# A helical minibinder against an Actinomycetota N-acetyltransferase

The starting design is a 72-residue minibinder that lays two helices and a short C-terminal tail against an N-acetyltransferase from Actinomycetota.

Target: MSDQAFVPDDFTVPSHLATPRFRLEPLGPQHNAADHAAWTGSIEHIRATPGFRDRKWPPADGMTLEANLADLERHADDFGRRRGFTYTVLDPATGDVIGCVYIYPSRRTDHDAAVSSWVRADRAELDVPVYEAVTAWLSTHWPFGSITYHPR

Starting binder: GEEAANDIIREIEFFVFEIVMRIRRLLRKAEDYRDNNGGNSPFANRIIRILKRILKILDKILDKLDDLRNYQ

Structure prediction before any mutation:
């Protein structure tokens, strides 16, 4: 393993996580309109979510589709370069965007990764299930020994 | 513009992450050396303390870079 790589070179990054109530897949530019609609309709809810209370995103006035696309392109680029892994959370029946999960190197130098997630306001009941599923997934299918993920 | 500044901040942040990962590997090596030499080596203890101090400085740098971030 490279001594500066976020994940080992031989690690196969998971392409999805499926549960009965939601499905995760890599966030990409194709999700822009649905992702933008999901978070701009839930700004106050997301800002109250553990891990987002002290962050500048989401901005109170939203952002343009073009600015959101730039953010999604950055996440997709990070994913392809294996330096950060962002997944959109989808309804398995409808394909609607429920939320997002971000897996990046920890800003705490004694932890391997930092994880944050949000769900849209009208699906708030899924916040704890997403947290629990992602926590379990990271412990069983990822090479991290320690993570920061604000508890629910 | 603002997007160009955000890209520079992101690249600095990932550069710092790479340094952190290297220092953590060196810390593990120093700890292994200590453990292989009776568990109390003054030389290894000094190196471990230096490496841990470097990591604390890097924590603060990463906090400052996070304060500049306005995207997600």
């Amino acid at each position: 393993m490279s001594d500066q790589a976020f994940v080992p070179d031989d690690f196969t990054v998971p392409s999805h996580l499926a549960t009965p109530r939601f499905r995760l897949e890599p966030l990409g530019p194709q999700h822009n309109a649905a992702d933008h609609a999901a978070w701009t309709g839930s700004i106050e809810h997301i800002r109250a979510t553990p891990g987002f209370r002290d962050r500048k995103w989401p901005p109170a006035d939203g952002m343009t589709l073009e600015a959101n696309l730039a953010d999604l392109e950055r996440h997709a680029d990070d994913f392809g370069r294996r330096r950060g892994f962002t997944y959109t959370v989808l309804d398995p029946a409808t394909g609607d965007v429920i939320g997002c999960v971000y897996i990046y190197p920890s800003r705490r130098t004694d932890h391997d990764a930092a994880v944050s997630s949000w769900v849209r306001a009208d699906r708030a009941e899924l916040d704890v299930p997403v947290y629990e599923a992602v926590t379990a997934w990271l412990s069983t299918h990822w090479p991290f020994g320690s993570i920061t993920y604000h508890p629910r | 513009g603002e997007e160009a500044a955000n890209d520079i901040i992101r690249e600095i942040e990932f550069f710092v992450f790479e340094i952190v990962m290297r220092i953590r590997r060196l810390l593990r090596k120093a700890e292994d050396y200590r453990d292989n030499n009776g568990g109390n080596s003054p030389f290894a203890n000094r190196i471990i303390r230096i490496l841990k101090r470097i990591l604390k400085i890097l924590d603060k740098i990463l906090d400052k870079l996070d304060d500049l971030r306005n995207y997600q």

Helix 1 runs from the target's charged Arg74, Asp78, Arg81 and Arg83, past Tyr104 and Pro105, to the target's N-terminus. Helix 2 follows the target loop carrying Arg107 and Thr109, and the tail reaches the target's Trp57 and Tyr102.

All structures and binding outcomes here come from computation, and none has been measured. Each candidate modifies the current lead, initially the starting design, and substitutions always name binder positions.

## Helix 1 and the C-terminal residue

The first candidate is F14D+R22K. The binder's Phe14 rests on target Asp78, Arg83 and Tyr104, while its Arg22 forms a salt bridge with target Asp3. With both substitutions, binding is expected to decrease, and they are dropped. The binder shifts: Asp14 pairs with target Arg74 but sits near the like-charged Asp78, and Lys22 loses the salt bridge. Either change could be responsible.

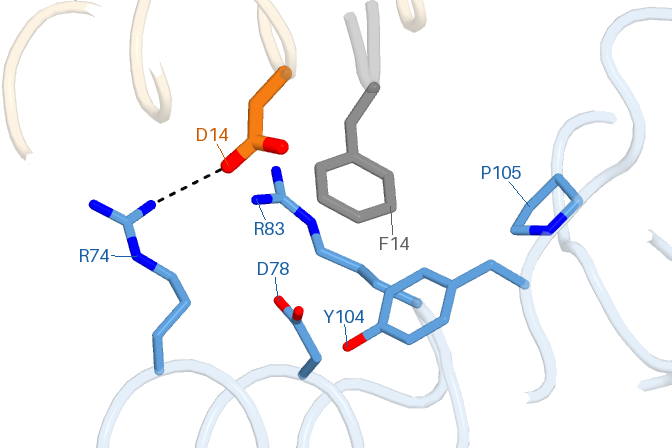
F14D, with the old side chain gray, the new one orange, and target Arg74, Asp78, Arg83, Tyr104 and Pro105 blue. Only one of the repeated predictions is pictured each time, with dashes for its possible hydrogen bonds; only those that persist from model to model count as bonds in the text.

D7N removes the charge from the binder's Asp7, which pairs with target Arg74. Carrying it, the binder is predicted to bind worse than the current lead. Asn7 still hydrogen-bonds to that arginine, but a neutral amide probably cannot replace the attraction of a carboxylate.

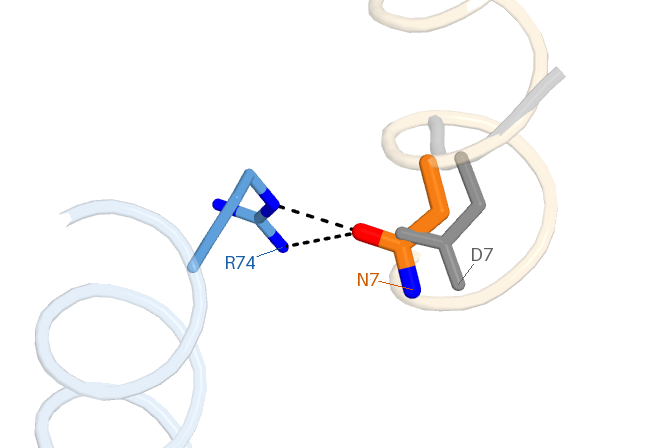
D7N beside target Arg74.

Q72K alters the binder's last residue, which lies against target Trp57 and Tyr102 and makes a backbone hydrogen bond to Asp71. The predicted outcome is a less stable complex. Lys72 gains a salt bridge to target Asp35 and a hydrogen bond to Tyr102, so local contacts do not explain the decline. Confining a charge in this partly aromatic pocket may cost more than it returns.

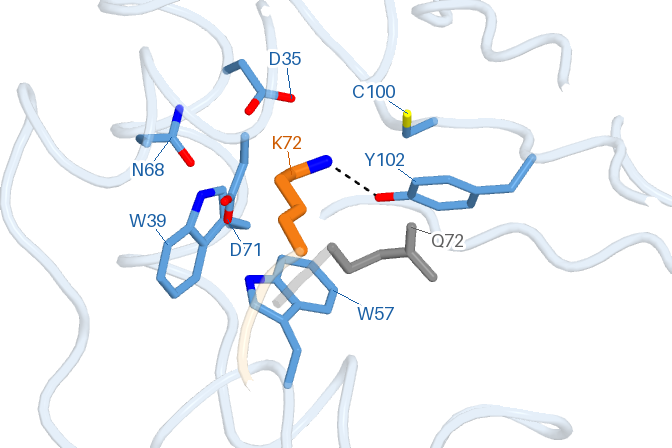
Q72K among target Asp35, Trp39, Trp57, Asn68, Asp71, Cys100 and Tyr102.

In E3K+M21V, the binder's Glu3 only grazes target Ala70 and Arg74, whereas its Met21 covers target Gln4, Ala5, Phe6 and Pro105. For this pair, predicted binding is about steady, and the lead is retained. Lys3 finds no lasting partner and the shorter Val21 reaches only target Gln4. Methionine's broad contact may matter less than it appears to, unless the substitutions offset each other.

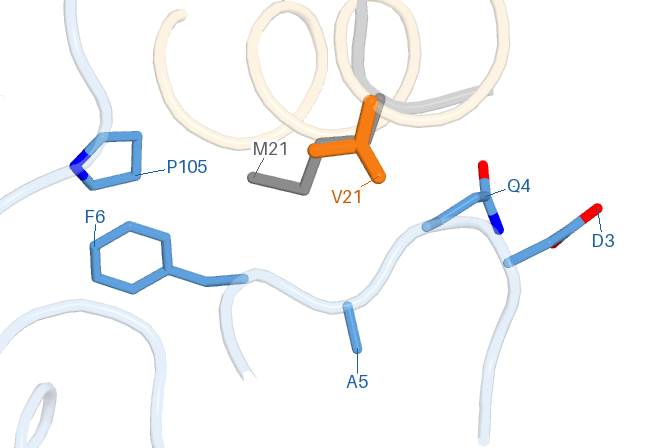
M21V near target Asp3, Gln4, Ala5, Phe6 and Pro105.

F14W enlarges the binder ring that sits on target Asp78, Arg83 and Tyr104. The computed verdict is that binding worsens. Trp14 touches target Arg83 and Pro105 but no longer Tyr104, and the binder's Met21 comes away from target Ala5 and Phe6. The indole may be too bulky for helix 1 to settle as before.

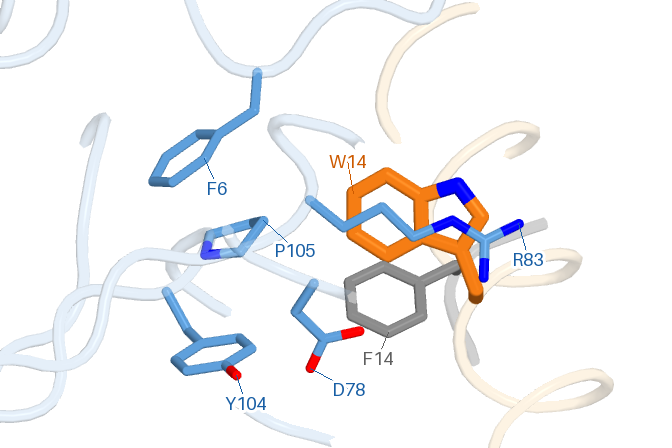
F14W with target Phe6, Asp78, Arg83, Tyr104 and Pro105.

R10H replaces a binder arginine that pairs with target Asp78 but also lies close to the positive Arg74 and Arg83. The result is predicted to be a tighter binder and becomes the current lead. His10 leans on target Arg74 and hydrogen-bonds to Asp78. A largely neutral imidazole plausibly keeps a useful polar contact while relieving the repulsion.

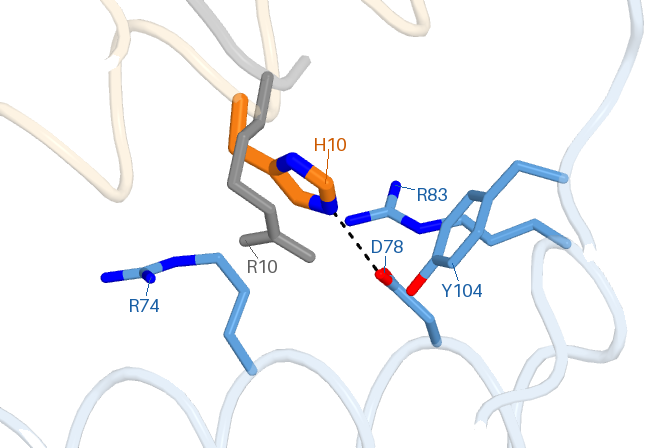
R10H with target Arg74, Asp78, Arg83 and Tyr104.

## The aromatic contacts and the tail

D66F changes a helix 2 aspartate that forms a salt bridge with target Arg107. With this substitution, binding is expected to increase, so it joins R10H in the lead. Phe66 lies against both Arg55 and Arg107 of the target. Arginine offers a flat guanidinium group and a hydrocarbon stem, and a ring against these may be worth more than an exposed ion pair.

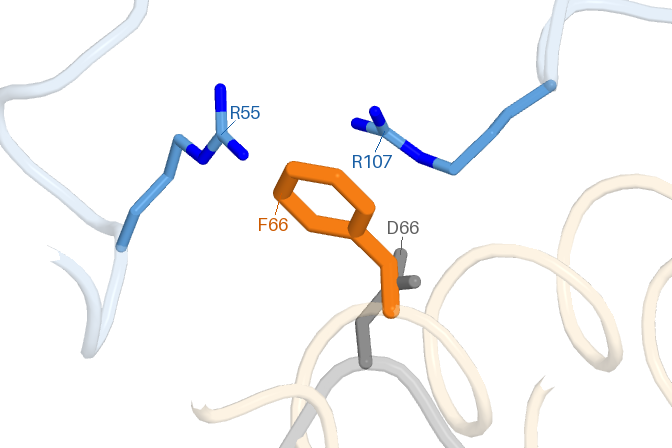
D66F beside target Arg55 and Arg107.

Q72H revisits the binder's terminal glutamine, which in this lead hydrogen-bonds to target Asp35, Asn68 and Tyr102. Carrying histidine, the binder is predicted to bind much like the current lead, which stays. His72 keeps the bonds to target Asp35 and Tyr102 and packs more widely, but gives up Asn68, apparently an even trade.

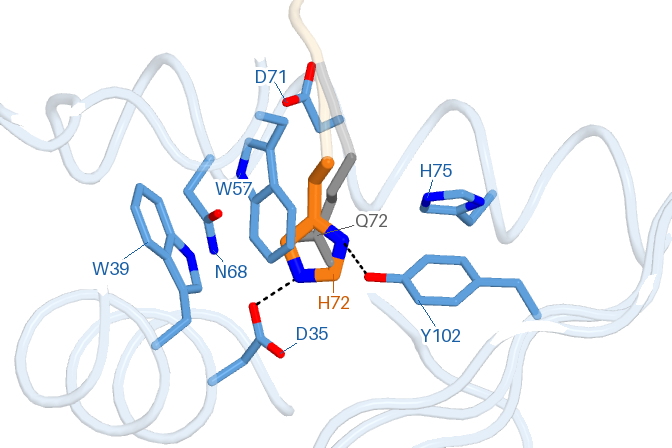
Q72H among target Asp35, Trp39, Trp57, Asn68, Asp71, His75 and Tyr102.

F66E puts an acid in place of the binder ring lying on target Arg55 and Arg107. The modelled effect is to destabilize the complex. Despite its complementary charge, Glu66 makes no persistent contact with the target. Both acids tried here fare worse than phenylalanine, suggesting that this site rewards packing over charge.

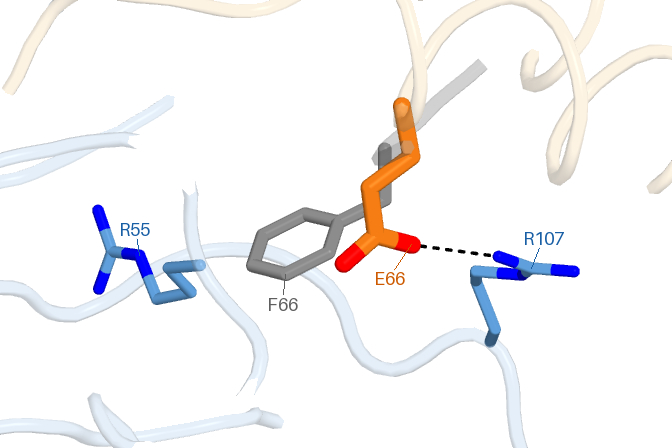
F66E beside target Arg55 and Arg107.

F14L+F17W changes two helix 1 rings: Phe14, now on target Arg83, Tyr104 and Pro105, and Phe17, on Pro105. For this candidate, predicted binding is lower. Leu14 loses target Tyr104, Trp17 extends to Asp112, and the binder's Glu11 loses its salt bridge to target Arg81. The two effects cannot be separated, though every replacement for Phe14 has given up Tyr104.

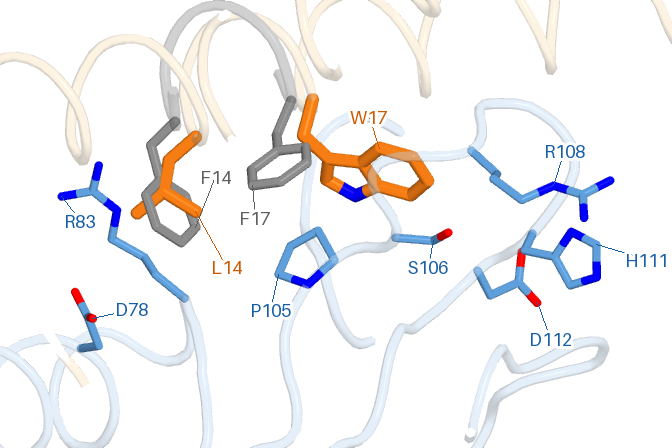
F14L+F17W with target Asp78, Arg83, Pro105, Ser106, Arg108, His111 and Asp112.

F66M+Y71H replaces the binder's Phe66, on target Arg55 and Arg107, and its Tyr71, on target Arg74. The predicted verdict is much worse binding. Met66 scarcely reaches target Arg107, and His71 contacts Asp71 instead of Arg74. Losing two contacts between rings and arginines is a likely cause, though their shares are unknown.

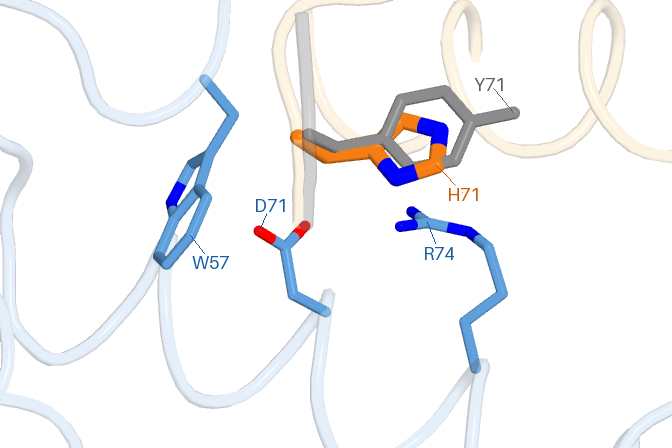
Y71H with target Trp57, Asp71 and Arg74.

## Helix 2 and the tail

L62Q makes a polar residue of the binder leucine that rests on target Arg107. The resulting binder is predicted to be far looser than the current lead. Gln62 still touches that arginine, so the local contact does not account for so large a drop. Helix 1 loses contacts with target Gln4, Ala5 and Thr109, hinting that leucine helps position the two helices.

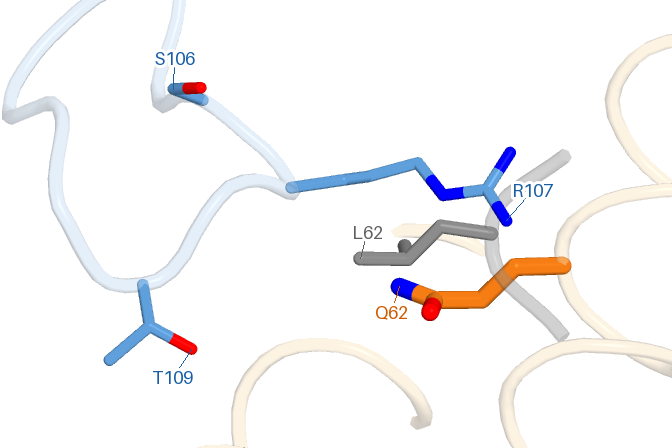
L62Q with target Ser106, Arg107 and Thr109.

Y71S removes the tail's ring from target Arg74, with no accompanying change. Binding is expected to fall sharply. No reliable bound arrangement emerges, so new contacts cannot be described. The tyrosine may anchor the tail, a job for which serine would be too small.

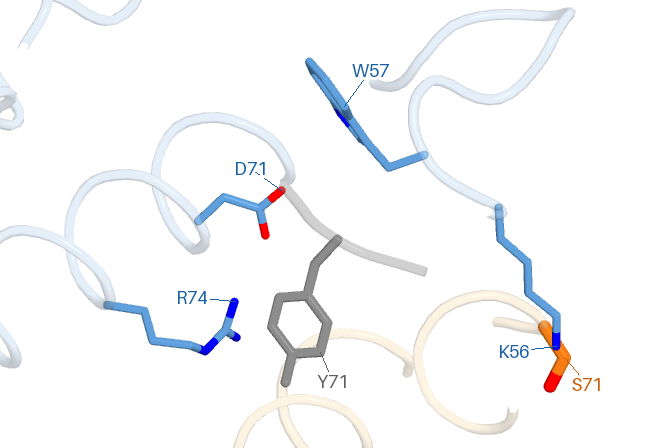
Y71S laid onto the earlier design's pose, with target Lys56, Trp57, Asp71 and Arg74.

D67Q alters a binder residue whose backbone hydrogen-bonds to target Lys56. Carrying it, the binder is predicted to bind about as well as the current lead, and the substitution is not kept. Gln67 only brushes that lysine, which suggests the side chain here contributes little.

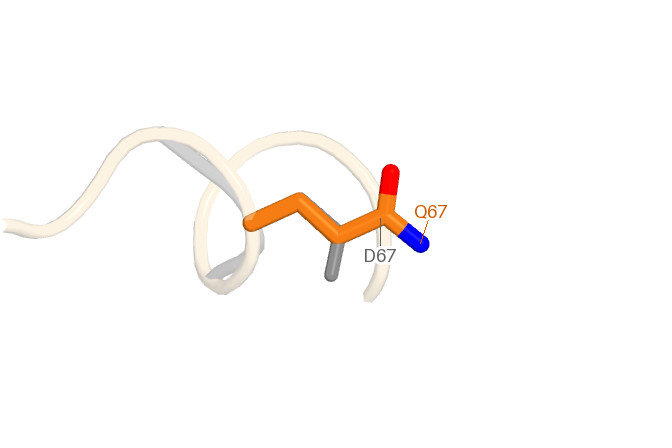
D67Q, with no target residue close enough to be drawn.

D59E+D67G changes the binder's Asp59, which hydrogen-bonds to the side chain and backbone of target Thr109, along with Asp67 beside target Lys56. The predicted outcome is a more stable complex, and both substitutions enter the lead. Glu59 keeps those bonds and also reaches target Arg108, despite nearing the negative Asp110. Gly67 retains the backbone bond to target Lys56. Extra reach at 59 or a freer helix end at 67 could help, but neither is tested alone.

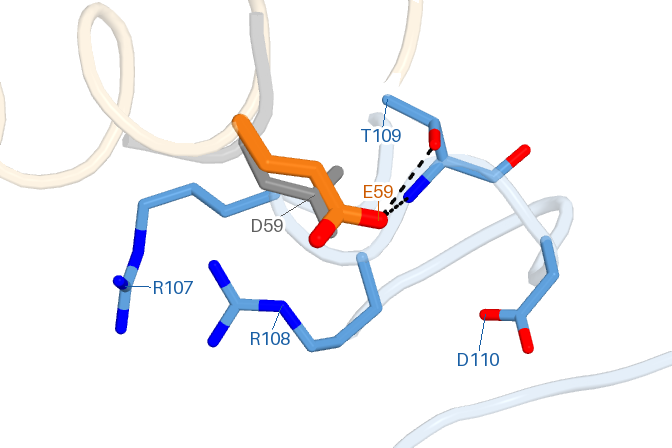
D59E with target Arg107, Arg108, Thr109 and Asp110.

N6T+Q72H changes the binder's Asn6, at the fringe of target Arg74, and Gln72, bonded to target Asp35, Asn68 and Tyr102. For this pair, computed binding is about level, so the lead stands. Thr6 settles on target Arg74 while the binder's Tyr71 leaves it. His72 adds target Trp39 and Cys100 but again loses Asn68. Gains and losses seem to cancel.

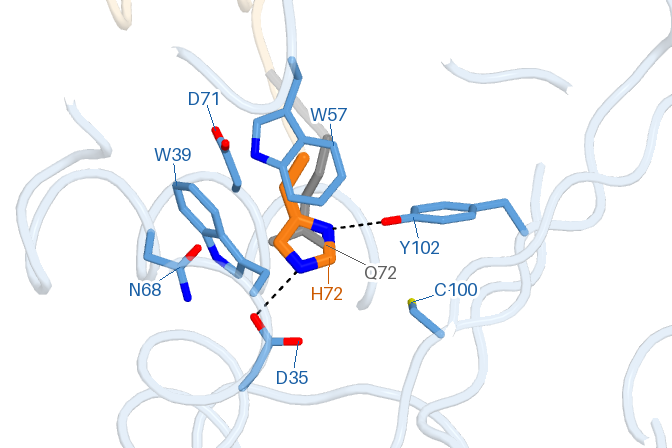
Q72H among target Asp35, Trp39, Trp57, Asn68, Asp71, Cys100 and Tyr102.

## Contacts with the target's loops and the start of helix 1

V20T adds a hydroxyl where the binder's Val20 touches target Thr109. The predicted verdict is little change, and valine stays. Thr20 makes the same contact, probably because the two side chains have nearly the same branched shape.

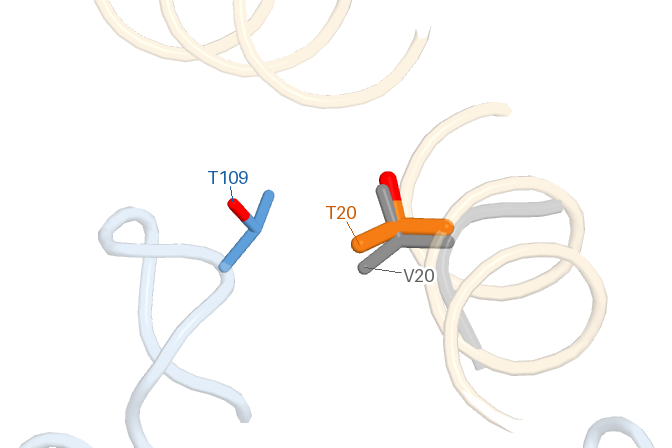
V20T beside target Thr109.

R25L+L62Y replaces the binder's Arg25, against target Asp3, and Leu62, against target Arg107. This candidate is predicted to be a far looser binder, and the model cannot place it on the target with confidence. Tyrosine may crowd a position already sensitive to glutamine, but losing the arginine beside an acidic target residue could also contribute.

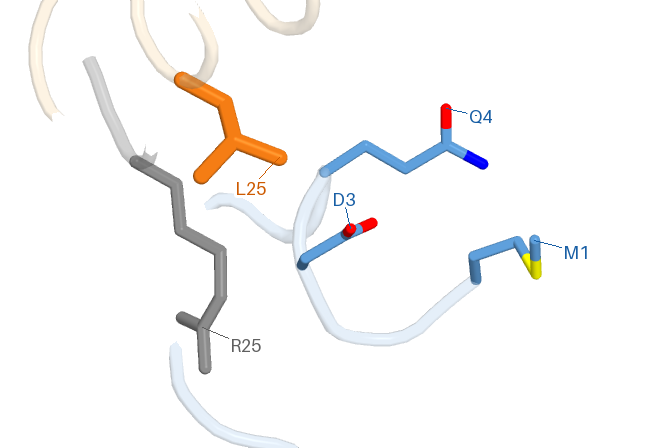
R25L with target Met1, Asp3 and Gln4.

E3K+F17V changes the binder's Glu3, now on target Ala70, and Phe17, on target Pro105 and Arg107. With both in place, binding is expected to stay about level, and the lead is unchanged. Lys3 still touches target Ala70, and Val17 keeps only Pro105. A modest nonpolar contact at 17 may be enough.

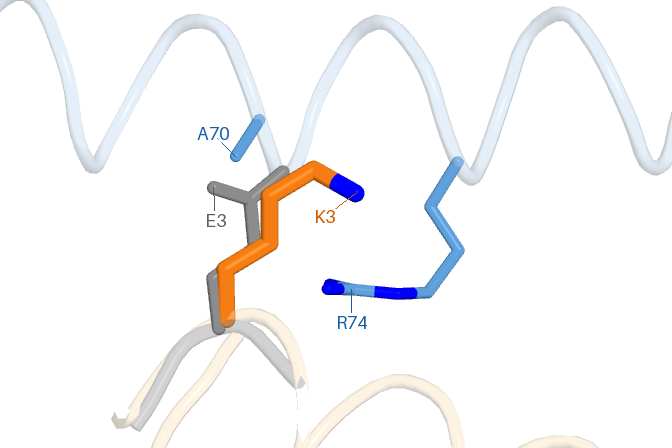
E3K with target Ala70 and Arg74.

## The whole interface

The best design carries R10H+D59E+D66F+D67G. It is predicted to bind far better than the starting design, and its interface is modelled with confidence.

Final binder: GEEAANDIIHEIEFFVFEIVMRIRRLLRKAEDYRDNNGGNSPFANRIIRILKRILKILEKILDKLFGLRNYQ

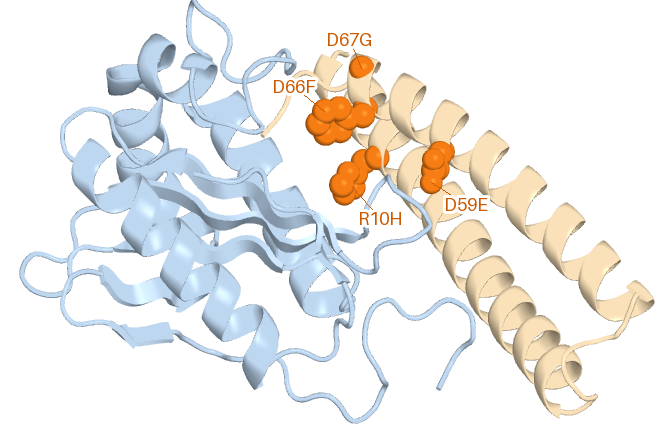
The final complex, with the target pale blue, the binder pale orange, and side chains that differ from the start as orange spheres.

The predictions favor a binder that covers this target's arginines with rings and nonpolar side chains: Phe66 on target Arg55 and Arg107, Leu62 on Arg107, Tyr71 on Arg74, and Phe14 on Arg83, Tyr104 and Pro105. Polar contacts are favored selectively, with an acid at binder position 7 for target Arg74, histidine at 10 for Asp78, and glutamine or histidine at 72 for Asp35 and Tyr102. Glu59, on target Arg108 and Thr109, is favored together with Gly67.

Binder positions 3, 6, 17, 20, 21 and 67 look more forgiving, although most were changed only in pairs. The predictions argue against a positive charge at 10 or 72, an acid at 66, glutamine at 62, a bulkier ring at 14, and a small side chain at 71. An available salt bridge is not reason enough to choose a residue here, since nearby like charges and the packing it displaces appear to matter too.